User: How does a binder grip a surface where acidic side chains sit right beside greasy ones? The target is a DUF4258 domain-containing protein from Hydrogenophilales, and the binder is a nanobody.

Target: MIGRDMAKSSKKQIEQQIRERALNTANILLTDHARKRMRERRITLAVVYDVLRKGILVREPEPGLRHEALECRMERYVEGRDIAVVVAFEMDTTGLPVITVMDI

Starting nanobody: QVQLQESGGGLVQAGGSLRLSCAASGRTSGLSQMAWFRQTPGKEREFVAAISMGSGTTLYADSVKGRLTISRGNAKNTVSLQMNVLKPDDTAVYYCAATVRRDPDLLMYWGQGTQVTVSS

Backbone model:
């Protein structure tokens, strides 16, 4: 019996894992860089949580600018703004290090 | 530090197959994930596939699913990319990448790349 859907997108799988992990705020780990970007762009923690829990993964994972892990960019329109939150994604952990945030 | 050595690139006809390999050496304790990216001239490096060295869980870009298969090799700290039904659009330099868990300074290491050319 074919129980596995080979057509299912890995982006969809990653997106679902990020959303699930983000339900527990202890998993969301803000880097110093991300905190700086949040202040600069006036993006609150509540917005970061909303984007990670309800956003979509549009792009394929990307290489990090400073040799960081697989970077996954979650996007959501929130409070009149198009916001992106970038996390370092690892398959065997529950942590979601937030690398940066931005207006799109 | 982690060093990555790719092998297996070359020239192949459309519809053909190649198998790429990558071996990690050096400070590989904590090696977490290995991945393949590819790059064509004038474009940004794009994700191809990744595998967890612990669980064996795999991830694939939509553009390659069903044709390319990442797997852990028999030798420790190696991965391979089986590339089937190759298309001219698969022509690129293929880079191996690796992450190390709890490496606060460096999270991803890169190989030198290996050329794959698919002729029509």
């Amino acid at each position: 019996m074919i129980g596995r859907d080979m057509a299912k997108s890995s982006k969809k799988q990653i997106e679902q894992q990020i959303r699930e992990r983000a339900l527990n705020t202890a998993n969301i780990l803000l880097t110093d860089h991300a905190r700086k970007r949040m202040r600069e762009r006036r993006i609150t923690l509540a917005v970061v949580y909303d984007v990670l829990r309800k956003g979509i993964l549009v792009r394929e994972p990307e290489p990090g600018l400073r040799h960081e892990a697989l970077e996954c960019r979650m996007e959501r329109y929130v409070e009149g703004r198009d916001i992106a939150v970038v996390v370092a994604f690892e398959m065997d952990t529950t942590g979601l290090p937030v690398i940066t945030v931005m207006d799109i | 530090q982690v060093q990555l050595q790719e092998s297996g690139g070359g020239l192949v006809q459309a519809g053909g197959s190649l198998r790429l390999s990558c071996a990690a050496s050096g400070r590989t304790s904590g090696l977490s994930q290995m991945a393949w990216f590819r790059q064509t001239p004038g474009k940004e490096r794009e994700f191809v596939a990744a595998i967890s060295m612990g669980s064996g869980t795999t991830l694939y870009a939509d553009s390659v699913k069903g044709r390319l298969t990442i797997s852990r090799g028999n030798a420790k700290n190696t991965v391979s990319l089986q590339m089937n039904v190759l298309k001219p659009d698969d022509t690129a330099v293929y880079y191996c990448a690796a992450t190390v868990r709890r490496d606060p300074d460096l999270l991803m290491y890169w190989g030198q790349g290996t050329q794959v050319t698919v002729s029509s």

Expert: It has to cover the nonpolar patches while leaving the carboxylates water or polar partners. Initially, the binder's Gln33, Ser52, Thr57 and Leu59 surround the target's Met91, and its Ser52 and Ser55 hydrogen-bond to the target's Asp92. Framework residues Phe37 and Phe47 cover the target's Leu70 and nearby prolines. Numbering is sequential along each chain, not an antibody scheme. All structures and outcomes here are computed rather than measured, with each substitution judged by how a model rates the predicted interface.

User: What does S55Y do in CDR2?

Expert: Predicted affinity falls sharply. Ser55 hydrogen-bonds to the target's Asp92, whereas the tyrosine variant cannot be placed with confidence. The ring may be too bulky for this turn.

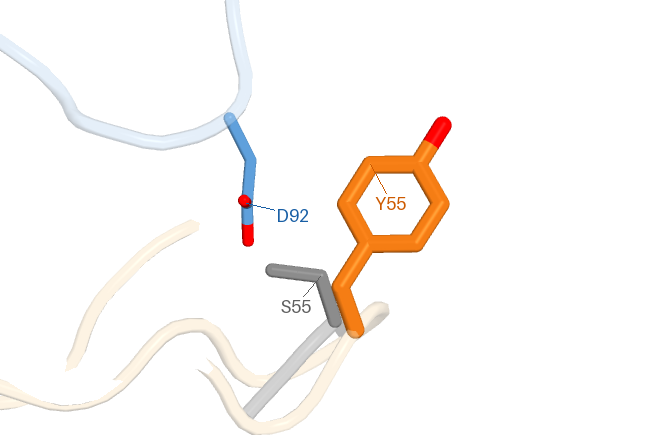
S55Y beside the target's Asp92, with the old side chain gray, the new one orange and target residues blue. Here and below, any dashes link polar atoms that lie close in one sampled model; some don't hold up in repeat predictions, and the text doesn't count them.

User: And L107I, in CDR3?

Expert: It is far inferior by the score. Leu107 only grazes the target's His67 and Glu68, and isoleucine grazes just His67, while the binder's Leu106 gains packing on Ala69 and Glu90. These contacts don't explain the drop.

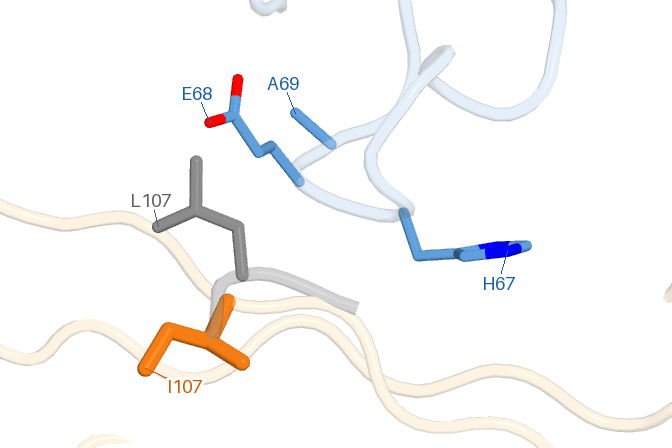
L107I with the target's His67, Glu68 and Ala69.

User: What about G54F/T99Y, in CDR2 and CDR3?

Expert: By the model, this variant is much less likely to bind. Gly54 lies lightly against the target's Asp92, and Thr99 against Ala69 and Glu90. With both rings added, no reliable complex emerges. Either could crowd the interface.

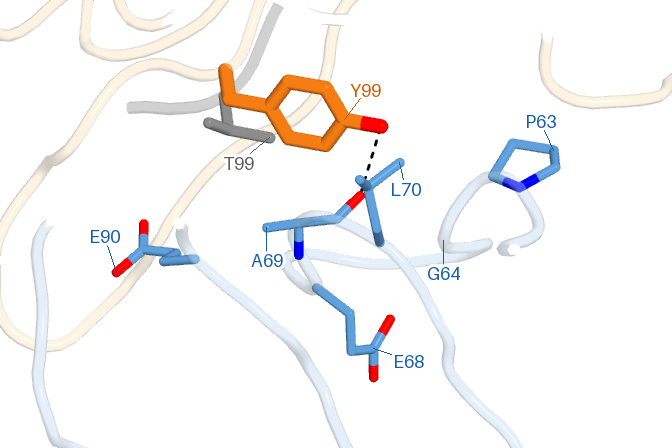
T99Y with target residues including Ala69, Leu70 and Glu90.

User: How does S55K/T99I fare?

Expert: Predicted affinity rises, and this becomes the working design. Lys55 packs against the target's Asp92 in place of serine's hydrogen bonds, and the binder's Thr57 now bonds to that aspartate. Ile99 has no consistent target contact, but Leu106 settles on Ala69 and Glu90. A flexible, positive side chain plausibly suits this acidic spot, though the two substitutions can't be credited separately.

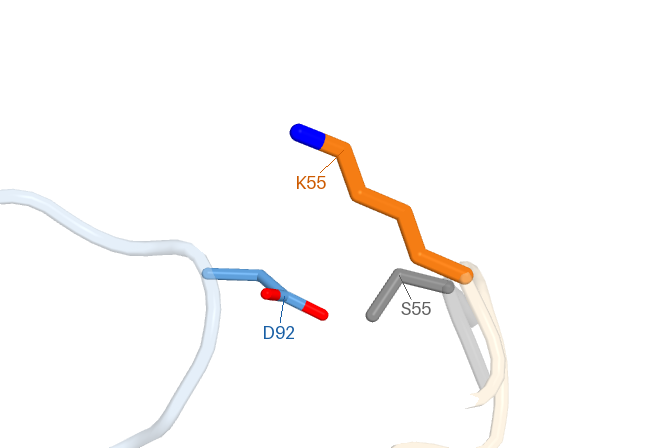
S55K next to the target's Asp92.

User: What happens with T57N in CDR2?

Expert: Predicted affinity is essentially unchanged, so Thr57 stays. Asparagine, like threonine, packs on the target's Met91 and hydrogen-bonds to Asp92. Small polar side chains seem able to do the same job here, and the extra contacts made by the binder's Lys55 and Leu59 bring no clear benefit.

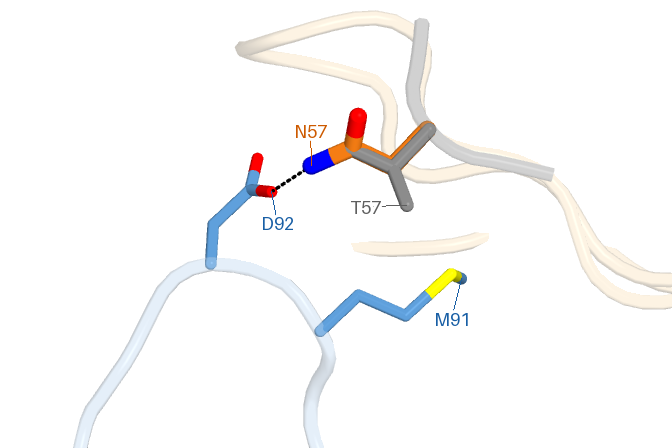
T57N with the target's Met91 and Asp92.

User: And L59K, further along that strand?

Expert: The variant scores as far inferior. Leu59 nestles among the target's Ser10, Ile14 and Met91, and with lysine the model finds no convincing arrangement. Burying a charge in that largely nonpolar patch is probably costly.

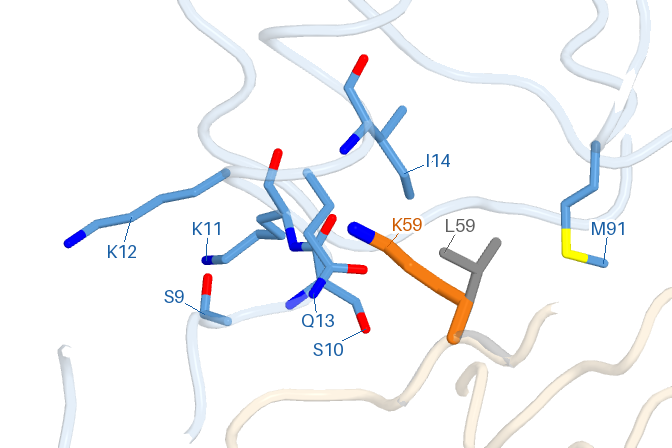
L59K laid onto the earlier design's pose, near the target's Ser10, Lys11, Ile14 and Met91.

User: What about L59G?

Expert: Predicted affinity falls steeply, and the pose is again uncertain. Glycine adds no charge but removes the side chain that covers the target's Ile14 and Met91. Together, the two variants suggest that this position needs nonpolar bulk.

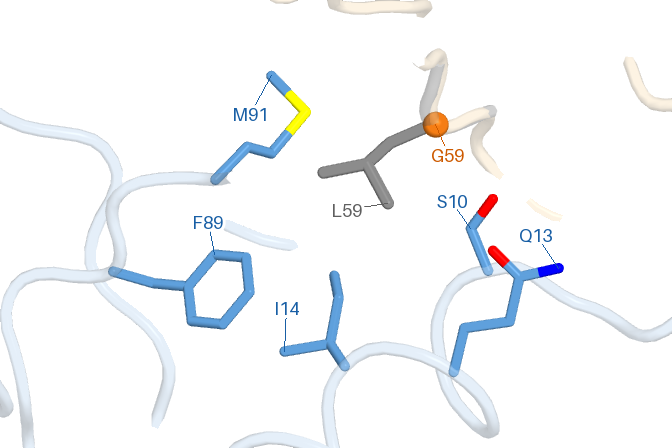
L59G overlaid on the earlier design's pose, with the target's Ile14, Phe89 and Met91.

User: How does T57N/M108G, reaching into CDR3, compare?

Expert: It is less likely to bind, by the model. Asn57 keeps threonine's contacts, while Gly108 trades methionine's packing on the target's Pro63 and Ala69 for a backbone hydrogen bond with His67. The binder's Asp62 also loses its salt bridge to Lys11, despite gains around Phe89 and Asp92. Since T57N alone is neutral, losing methionine is the likelier cause.

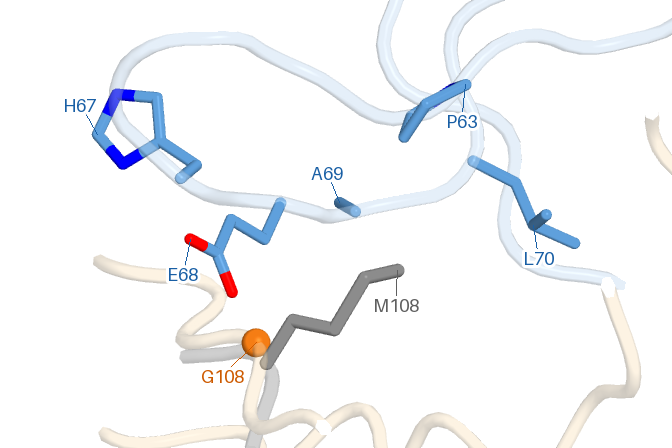
M108G with the target's Pro63, His67 and Ala69.

User: What does Q33Y/L107N do, in CDR1 and CDR3?

Expert: Predicted affinity drops a long way. Gln33 packs on the target's Glu90 and Met91 and hydrogen-bonds to the Met91 backbone, while Leu107 has no stable contact. The variant has no dependable pose. Tyrosine may not fit glutamine's space, but position 107 has already proved sensitive, so either could be responsible.

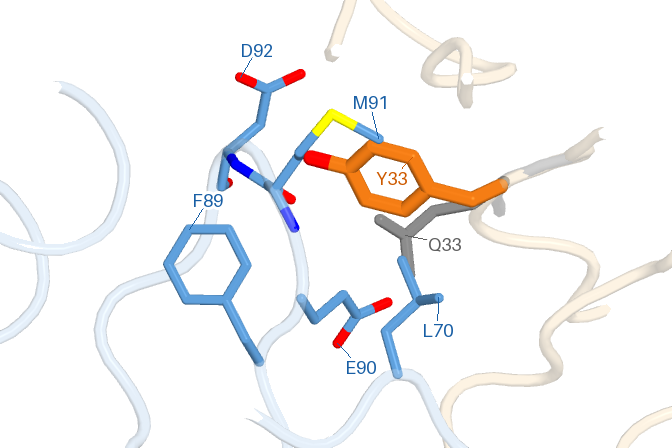
Q33Y laid onto the earlier design's pose, near the target's Phe89, Glu90 and Met91.

User: And T57I/M108R?

Expert: The model makes binding much less likely and cannot settle on a placement. Isoleucine cannot form Thr57's hydrogen bond to the target's Asp92, and arginine brings charge to where Met108 covers Pro63 and Ala69. Both are plausible penalties, and this pair doesn't separate them.

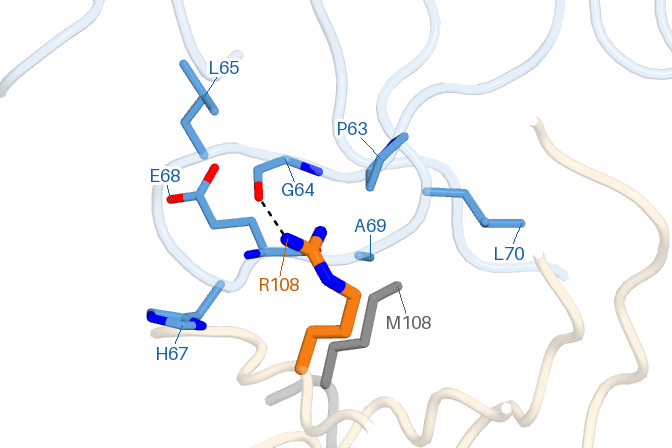
M108R with target residues including Pro63, Ala69 and Leu70.

User: What comes of L106Y in CDR3?

Expert: It is superior by the score and becomes the working design. Tyrosine keeps leucine's packing on the target's Ala69 and Glu90, reaches Ala88 and hydrogen-bonds to Glu90. The binder's Leu59 also picks up Phe89. A ring tipped with a hydroxyl seems well matched to small nonpolar residues bordering a carboxylate.

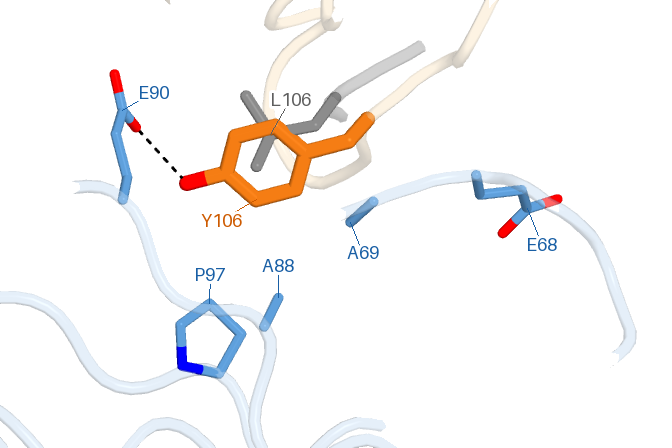
L106Y with the target's Ala69, Ala88 and Glu90.

User: What about Q33S?

Expert: Predicted affinity falls. Serine hydrogen-bonds to the target's Glu90 but gives up glutamine's packing and its bond to the Met91 backbone. The binder's Arg101 also loses a salt bridge to Glu90, and Tyr106 loses its hydrogen bond and Ala88 contact. Glutamine's reach apparently helps organize this whole cluster.

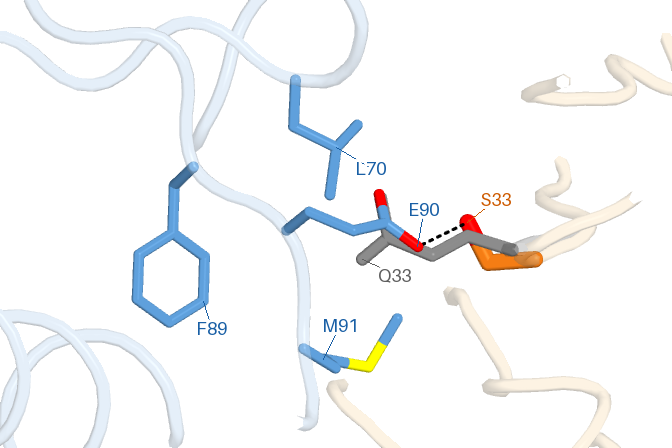
Q33S with the target's Glu90 and Met91.

User: How does R101G/L107R do, both in CDR3?

Expert: This variant is far inferior by the score. Glycine removes Arg101's salt bridge to the target's Glu90, while Arg107 only brushes Glu68, as leucine does. New contacts appear with the target's Lys8, Leu70 and Pro97. The lost charge pair is a reasonable suspect, although it isn't tested alone.

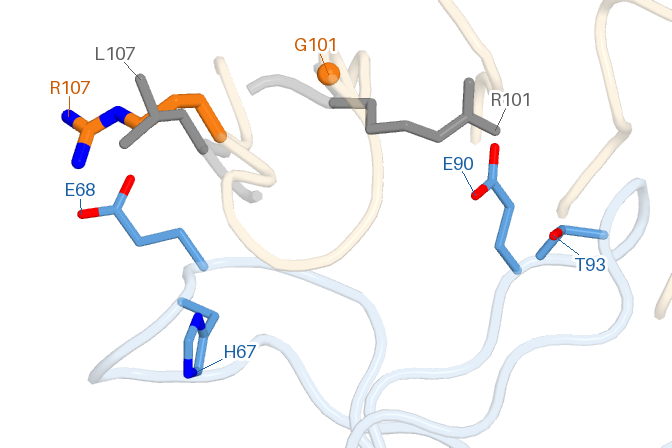
R101G/L107R with the target's His67, Glu68, Glu90 and Thr93.

User: And G54K/Y106L?

Expert: Binding becomes much less likely in the model. Lys54 finds no lasting partner, where glycine skims the target's Asp92. Leu106 keeps only packing on Glu90, losing the hydrogen bond and both alanines. That undoes an earlier gain, though replacing the flexible glycine may also hurt.

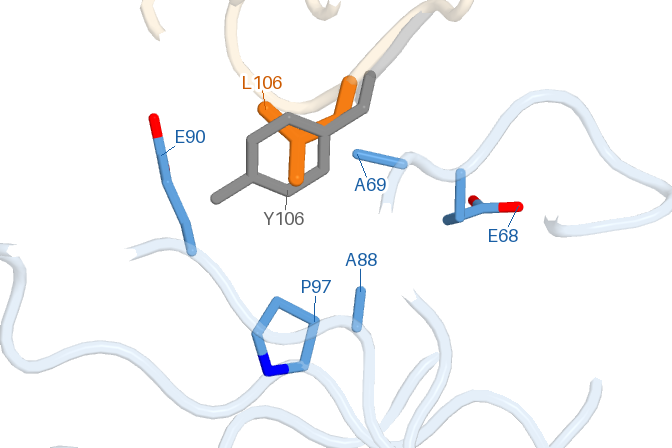
Y106L with the target's Ala69, Ala88 and Glu90.

User: What happens with D105L/L107R in CDR3?

Expert: Predicted affinity rises, making this the working design. Asp105 has no persistent contact, whereas leucine packs on the target's Pro97. Arg107 still only skirts Glu68, and the binder's Ser32 loses its hydrogen bond to Glu90. The new packing and a more positive loop facing an acidic surface could both help, so neither substitution gets sole credit. Arginine is evidently tolerated at 107, which points to R101G as the earlier liability.

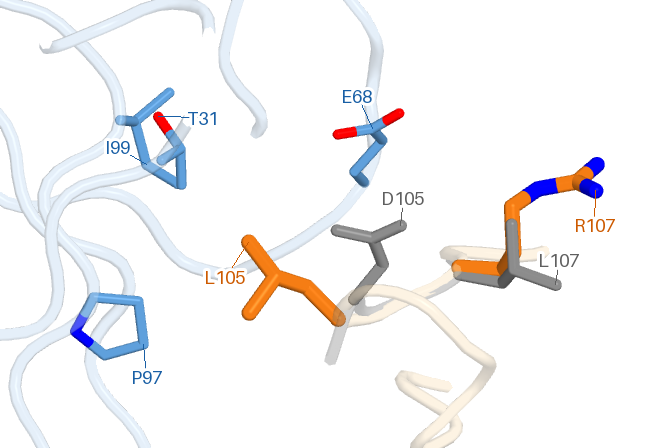
D105L/L107R with the target's Thr31, Glu68, Pro97 and Ile99.

User: What about K55S/Y106I?

Expert: Predicted affinity falls heavily. Ser55 regains a hydrogen bond to the target's Asp92, but the binder's Thr57 loses its own. Ile106 makes only glancing contacts in place of tyrosine's packing and hydrogen bond. Leu105 leaves the target's Pro97 and Leu59 leaves Phe89, although Ser32 bonds to Glu90 again. Losing tyrosine probably matters, but the lysine's share is unresolved.

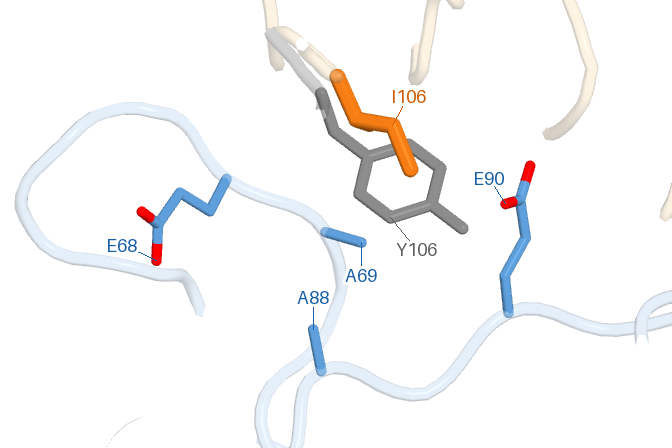
Y106I with the target's Glu68, Ala69, Ala88 and Glu90.

User: Which design is best overall?

Expert: The one carrying S55K/T99I/D105L/Y106 in place of the original residues, together with L107R; written in full, S55K/T99I/D105L/L106Y/L107R. It is far superior to the start by the score, with a confidently predicted interface.

Final nanobody: QVQLQESGGGLVQAGGSLRLSCAASGRTSGLSQMAWFRQTPGKEREFVAAISMGKGTTLYADSVKGRLTISRGNAKNTVSLQMNVLKPDDTAVYYCAAIVRRDPLYRMYWGQGTQVTVSS

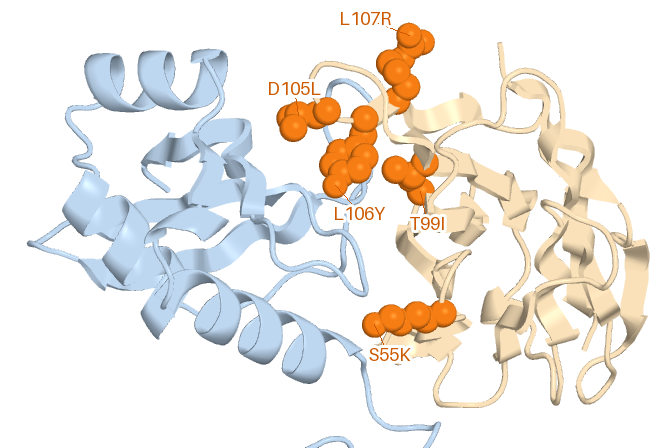
The whole final complex, with the target pale blue, the binder pale orange and side chains that differ from the start as orange spheres.

User: So what does this target want from a binder?

Expert: The predictions favor nonpolar cover for the target's Met91 and polar partners for the flanking Glu90 and Asp92. On the binder, that means leucine at 59 against Ile14 and Met91, glutamine at 33 reaching the Met91 backbone, and a small hydrogen-bonding residue, threonine or asparagine, at 57. Ser52 and Lys55 also meet Asp92.

In CDR3, they favor Tyr106 and Arg101 engaging Glu90, with Met108 over Pro63 and Ala69. Leu105 on Pro97 is supported only alongside Arg107. The framework's Phe37, Phe47 and Trp110 cover the target's stretch from Glu60 to Leu70, and Asp62 pairs with Lys11, though none of these binder positions is varied.

The predictions argue against tyrosine at 55, charge or a missing side chain at 59, serine at 33 and isoleucine at 107. Less certainly, since the evidence comes from paired substitutions, they discourage replacing Gly54, Arg101 or Met108, or putting an aliphatic residue in place of Tyr106.